# Variants of a nanobody against a PABC domain-containing protein

The target was a PABC domain-containing protein from Mesangiospermae.

Target sequence: MDNNNMPLPIGALASNLANTSPEQQRTMLGENLYPLVEKLEVESAAKVTGILLEMDQTEVLHLLASPEALEAKVAEAIDVLRSVAVGGAAEQLASLNLS

Starting nanobody, numbered sequentially along the chain: QGQLVESGGGLVQPGGSLRLSCADAGSTDGVVIMGWYRQAPGKERELVARITSNGTTNYADFVKGRFTISRDNAKSTLYLQMNSLKPEDTAMYYCAKLQRIAPGVLEIYWGQGTRVTVSA

This is the structural model for those sequences.
Amino acid sequence: MDNNNMPLPIGALASNLANTSPEQQRTMLGENLYPLVEKLEVESAAKVTGILLEMDQTEVLHLLASPEALEAKVAEAIDVLRSVAVGGAAEQLASLNLS
Amino acid sequence: QGQLVESGGGLVQPGGSLRLSCADAGSTDGVVIMGWYRQAPGKERELVARITSNGTTNYADFVKGRFTISRDNAKSTLYLQMNSLKPEDTAMYYCAKLQRIAPGVLEIYWGQGTRVTVSA
Repeated sequence: MDNNNMPLPIGALASNLANTSPEQQRTMLGENLYPLVEKLEVESAAKVTGILLEMDQTEVLHLLASPEALEAKVAEAIDVLRSVAVGGAAEQLASLNLS
Repeated sequence: QGQLVESGGGLVQPGGSLRLSCADAGSTDGVVIMGWYRQAPGKERELVARITSNGTTNYADFVKGRFTISRDNAKSTLYLQMNSLKPEDTAMYYCAKLQRIAPGVLEIYWGQGTRVTVSA
């Protein structure tokens, strides 16, 4: 159907990452990860992606290659977000003010 | 932070064209993705198109080559050129920006929307 329907090979992404700065590496990983997280968790996709980007690069690449691993890790991240939100009412209010 | 302003919507006949603009008055540091989403009455918001900081684009299947997303970095403005418009394209169109604002913290910012109505 679309000429853009093929997923980016993980090997090509890994090669591109090796030639970029740490800041650019985070951006490239985020660009690939966010669309996948959004399909799983619409409401918190940005926050979940931010958490996942703090993992080791090898682990993030694994998530990009494995839908099942990604689903599990997203669920874990959501549980972390809910635990922080329940325990930190003042932090929840502060987060709302950031937008 | 929430300083995205859309414009360019309006009433247009089927087959017509519109160009949507999204001015970003906020910081451009850490921007990962910008995109256009739409929401028709009674429906969930859906992706139309997104563009990465390096210019890679991705389009929803329903676009089928009719729309083109682009960005003018000098003007901090995102565009959506919409051609061959159909009645089913009628919706509020929103600009969105995904931005890394701190380690481990990504935020998505939304504009207020611009209305597109396609009817005979």

Every structure and binding outcome described here was computed rather than measured.

## Round 1: V31I+L106D

With V31I+L106D in place, the template (the best design so far, here the starting nanobody) remained the better predicted binder. In CDR3, L106 had rested against target A46, T49, G50 and L53, whereas V31 in CDR1 only grazed target T27. The variant had no reliable pose. A carboxylate on that largely nonpolar patch was the likelier cause, though neither edit was tested alone.

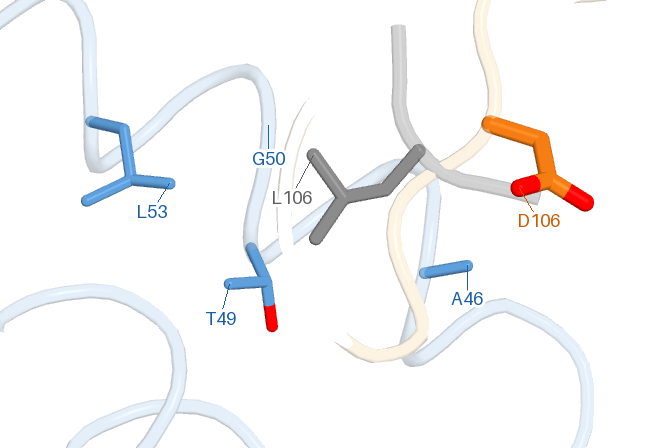
L106D beside target A46, T49, G50 and L53, with the old side chain gray, the new one orange and target residues blue. The close-ups each come from a single predicted structure, whose polar contacts are dashed; the text counts only contacts that most of the models share.

## Round 2: V32L

Where V32L was made, predicted affinity climbed. Both valine and leucine at this CDR1 position lay against target G30 and E31. Glycine leaves a helix surface shallow and exposed, and the longer leucine may have covered it better. V32L entered the template.

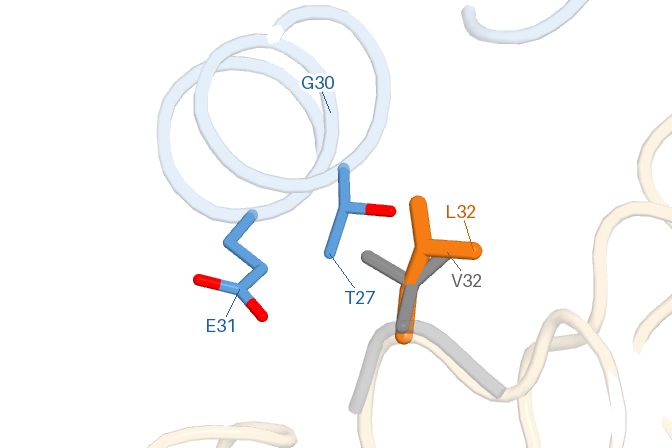
V32L beside target T27, G30 and E31.

## Round 3: G104P+I108L

Computed against the template, G104P+I108L was flat for binding. In CDR3, proline replaced the backbone hydrogen bond from G104 to target E54 with simple packing. I108 had leaned on target A46, while L108 only brushed it and Y34. Binder R100 and L106 also lost contact with target R26 and L53, respectively. The contacts did not explain why these losses cost so little, and the template stayed.

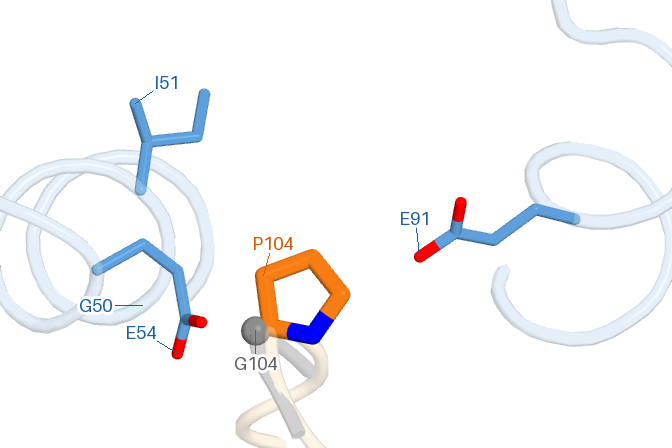
G104P near target G50, I51, E54 and E91, with the old binder laid onto the new pose.

## Round 4: G104N

Introducing G104N left predicted affinity essentially unchanged. Asparagine also traded the backbone hydrogen bond to target E54 for packing, while binder R100 gained a hydrogen bond to the backbone of target E23. The glycine's bond therefore seemed dispensable. The edit was not kept.

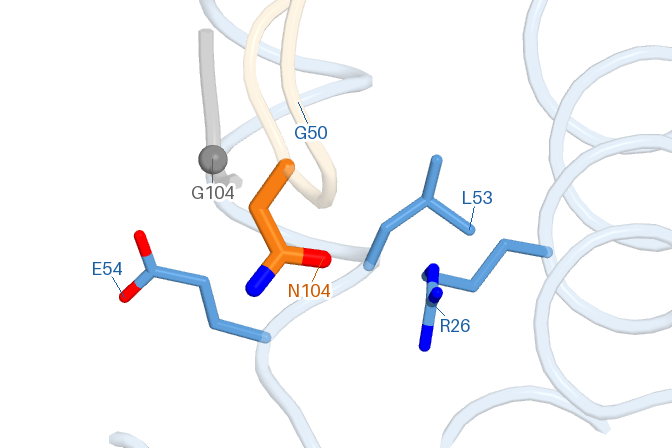
G104N beside target R26, G50, L53 and E54.

## Round 5: R50V+P103A

Once R50V+P103A went in, the template was by far the better predicted binder. R50 in CDR2 had formed a salt bridge with target E38 and lain against P35, while P103 in CDR3 scarcely reached target E54. No convincing complex emerged. Losing the charge pair was the more plausible cause, although this round could not separate the edits.

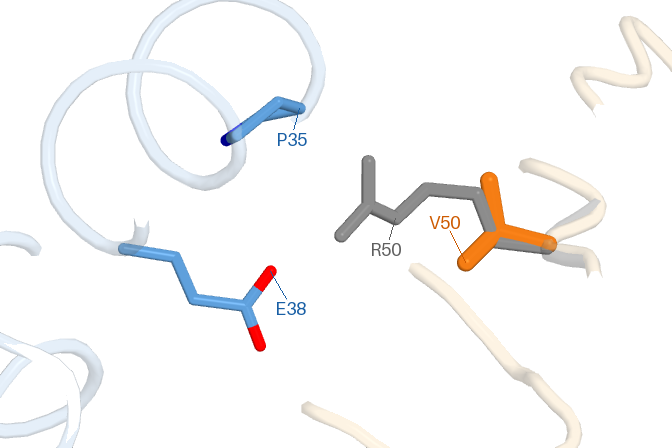
R50V near target P35 and E38, with the variant laid onto the earlier pose.

## Round 6: I108W

With I108W, modelled affinity rose. Isoleucine had touched target A46, whereas tryptophan lay against target Y34 and hydrogen-bonded to it. An indole offers both a broad face and an NH donor, which probably suited the tyrosine.

Elsewhere, binder N54 gained contact with target E31, and binder R100 formed a salt bridge with target E54. Framework Y37 lost its hydrogen bond and packing with target E38, and binder R50 came off target P35. I108W was carried forward.

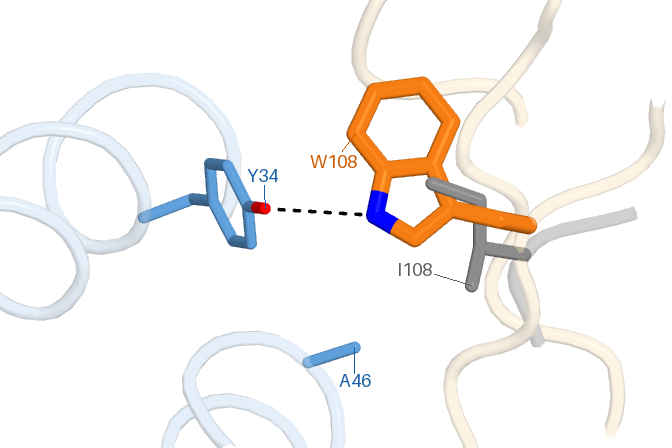
I108W beside target Y34 and A46.

## Round 7: S53N

Set against the template, S53N was strongly negative for computed binding. S53 in CDR2 had held target E31 through backbone and side-chain hydrogen bonds, and the variant could not be placed reliably. Asparagine can also donate hydrogen bonds, so its extra bulk or different geometry was presumably the problem. S53 stayed.

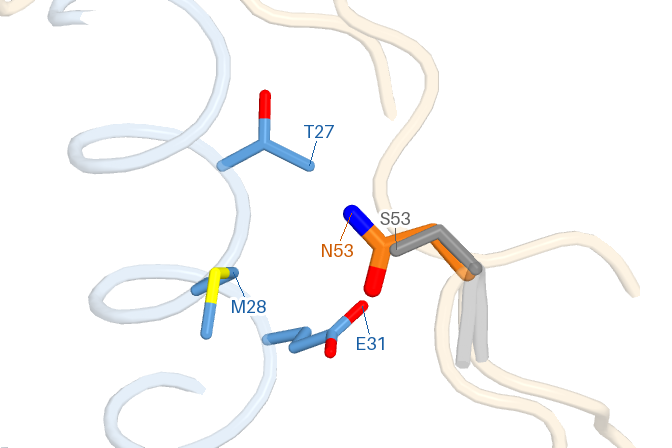
S53N near target T27, M28 and E31, with the variant laid onto the earlier pose.

## Round 8: N54W

Introducing N54W decreased predicted affinity. N54 in CDR2 had both touched and hydrogen-bonded to target E31. Tryptophan kept a hydrogen bond there but moved its packing to target T20 and M28. That new surface apparently did not repay the altered fit around E31, and the edit was dropped.

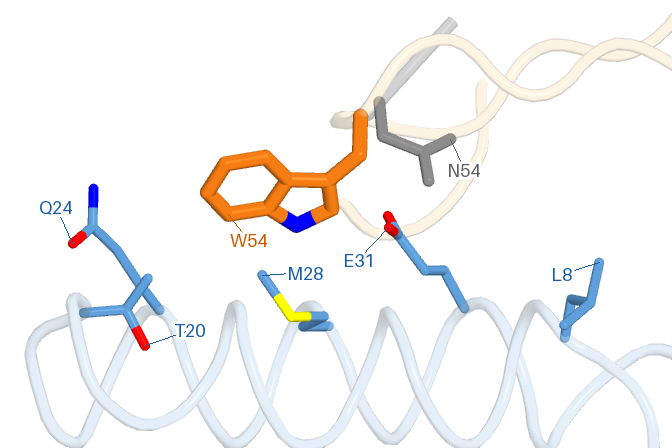
N54W beside target L8, T20, Q24, M28 and E31.

## Round 9: N54H+L98I

With N54H+L98I, the variant was expected to bind less well than the template. Histidine retained both kinds of contact with target E31 and added M28. In CDR3, I98 kept the leucine's contact with target Y34 and added A46, while binder I33 reached target P35. These gains did not explain the decline, and neither edit was isolated or kept.

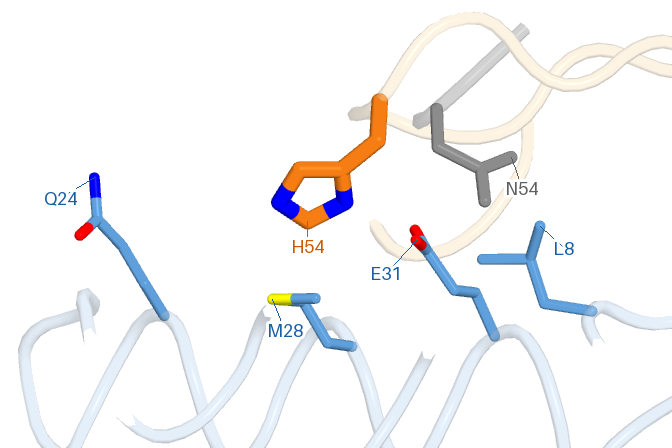
N54H beside target L8, Q24, M28 and E31.

## Round 10: R50L

Where R50L was made, predicted affinity fell sharply. Leucine could not replace the salt bridge to target E38, and no dependable pose remained. This single edit suggested that losing the arginine would have sufficed to explain round 5. R50 was retained.

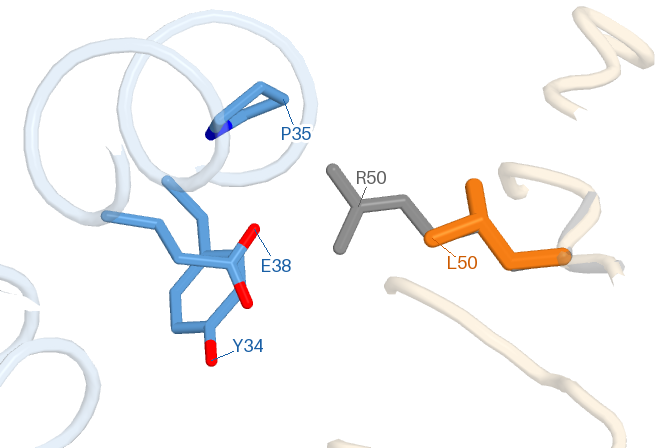
R50L near target Y34, P35 and E38, with the variant laid onto the earlier pose.

## Round 11: N54Y+T57A

Computed binding for N54Y+T57A was about level with the template. Tyrosine stayed against target E31 but hydrogen-bonded to target N32 instead, and binder L32 lost its contact with E31. Position 57 in CDR2 had no consistent partner before or after. A large ring could thus be tolerated at 54, at least in this pairing, but the template was unchanged.

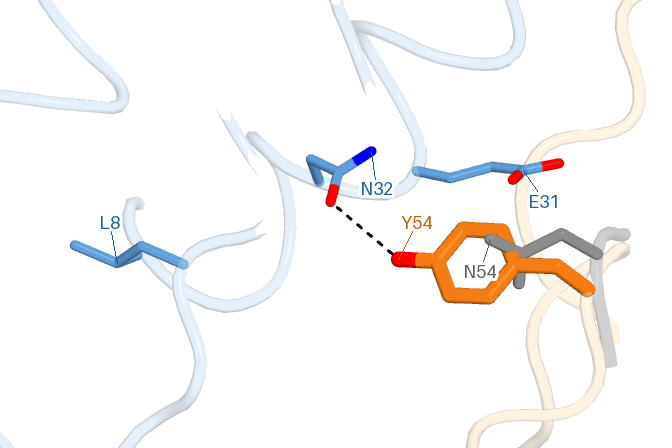
N54Y beside target L8, E31 and N32.

## Round 12: N54S+N58E

Introducing N54S+N58E increased predicted affinity. Serine kept a hydrogen bond to target E31 and exchanged the asparagine's packing for a backbone hydrogen bond, mirroring binder S53. Adjacent serines can cradle a carboxylate, which may explain the gain. Position 58 in CDR2 made no lasting target contact as either residue, but a contribution from it could not be excluded. Both edits joined the template.

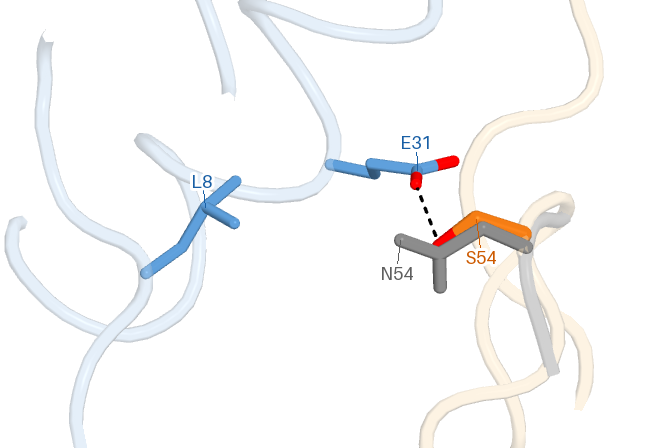
N54S beside target L8 and E31.

## Round 13: T52R

With T52R in place, the variant roughly matched the template as a predicted binder. Arginine at this CDR2 position rested against target E31, as threonine had. It formed no salt bridge, perhaps because the binder's serines already engaged the carboxylate. T52 stayed.

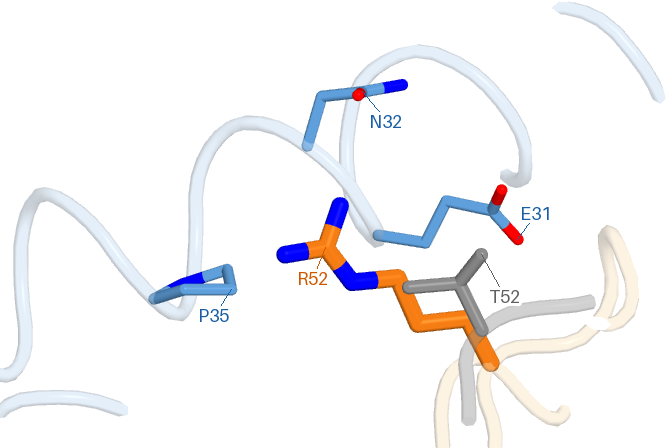
T52R beside target E31, N32 and P35.

## Round 14: L32D+R50E

Where L32D+R50E was made, modelled affinity dropped steeply. Binder L32 had covered target T27, G30 and E31, and binder R50 had paired with target E38. The variant had no credible pose. Each edit would bring an acid toward a target glutamate, so repulsion was plausible at either site. Neither was kept.

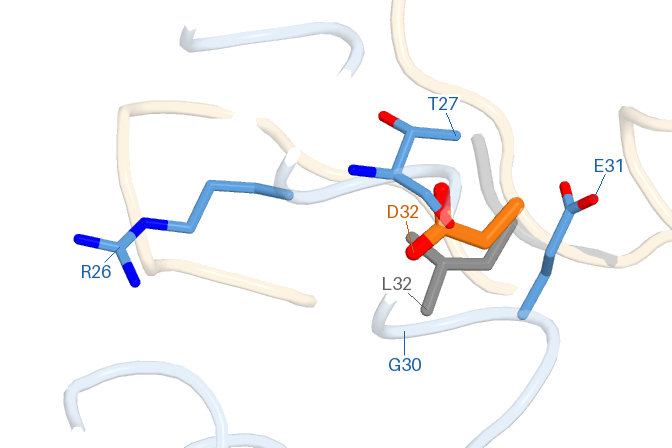
L32D near target R26, T27, G30 and E31, with the variant laid onto the earlier pose.

## Round 15: P103V

Compared with the template, P103V was neutral for computed binding. Valine settled against target E54, which proline had only skimmed. A nonpolar contact with a charged residue probably offered little, and the edit was left out.

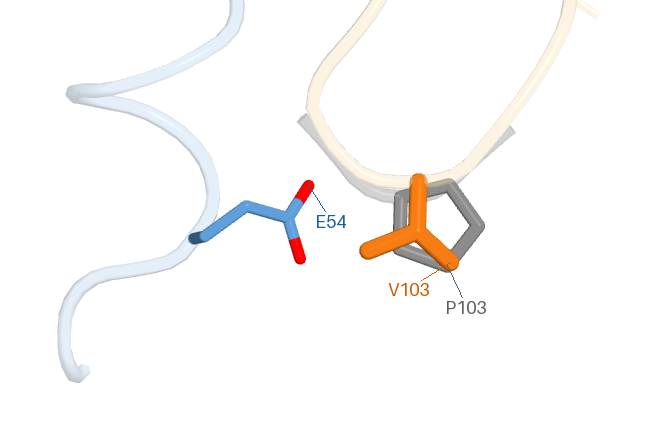
P103V beside target E54.

## Round 16: R50T

Introducing R50T greatly decreased predicted affinity. Threonine is polar but short and uncharged, so it could not reproduce the salt bridge to target E38, and the binder again lacked a reliable pose. The template kept its arginine.

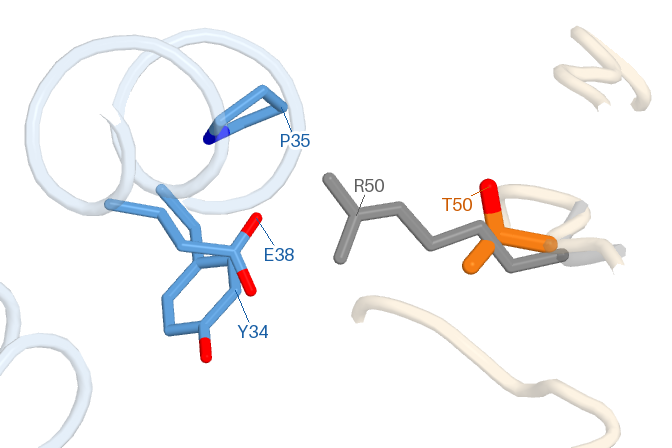
R50T near target Y34, P35 and E38, with the variant laid onto the earlier pose.

## Round 17: S53G+L106P

Once S53G+L106P went in, the template remained much the better predicted binder. Glycine removed the hydroxyl that had bonded to target E31. Proline replaced the leucine covering target A46, T49, G50 and L53, and may have distorted CDR3. No trustworthy pose emerged, and either edit could have been responsible.

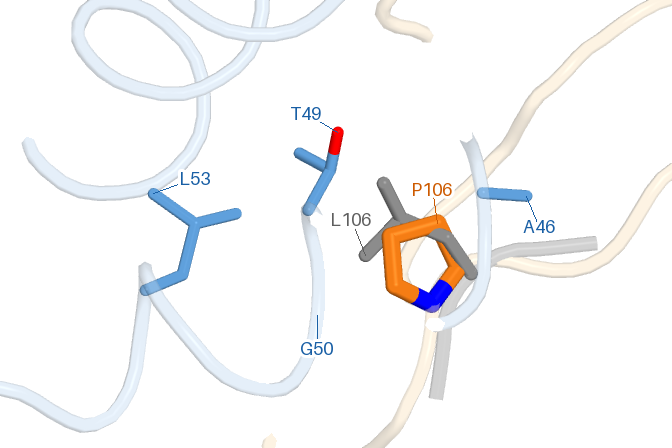
L106P near target A46, T49, G50 and L53, with the variant laid onto the earlier pose.

## V32L+N54S+N58E+I108W

The best design carried V32L+N54S+N58E+I108W. It was predicted to bind far better than the starting nanobody, with moderate confidence in the modelled interface.

Final sequence: QGQLVESGGGLVQPGGSLRLSCADAGSTDGVLIMGWYRQAPGKERELVARITSSGTTEYADFVKGRFTISRDNAKSTLYLQMNSLKPEDTAMYYCAKLQRIAPGVLEWYWGQGTRVTVSA

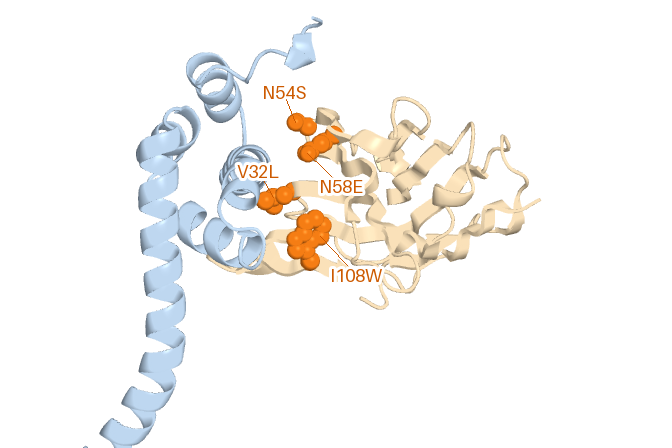
The whole final complex, with the target pale blue, the binder pale orange and side chains that differ from the start as orange spheres.

## What this target wants from a binder

The predictions favored specific partners for two glutamates on the target's helical surface. Target E38 called for arginine at binder position 50, and every variant lacking it fared far worse. Target E31 was best served by serines at binder positions 53 and 54, bonding through both backbone and side chain, although S54 was only tested alongside E58.

Around these polar contacts, the models favored leucine at binder position 32 over target T27, G30 and E31, and tryptophan at 108 against target Y34, which binder I33 and L98 also touched. Leucine at 106 appeared to suit the patch formed by target A46, T49, G50 and L53, though it was only ever replaced in paired edits. Binder positions 52, 103 and 104 tolerated the changes tried without benefit.

The predictions argued against replacing binder R50 and against asparagine at 53 or tryptophan at 54. Less directly, they disfavored acids at 32 or 106, glycine at 53, proline at 106 and the pair N54H+L98I. Extra contacts alone were a poor guide to predicted affinity.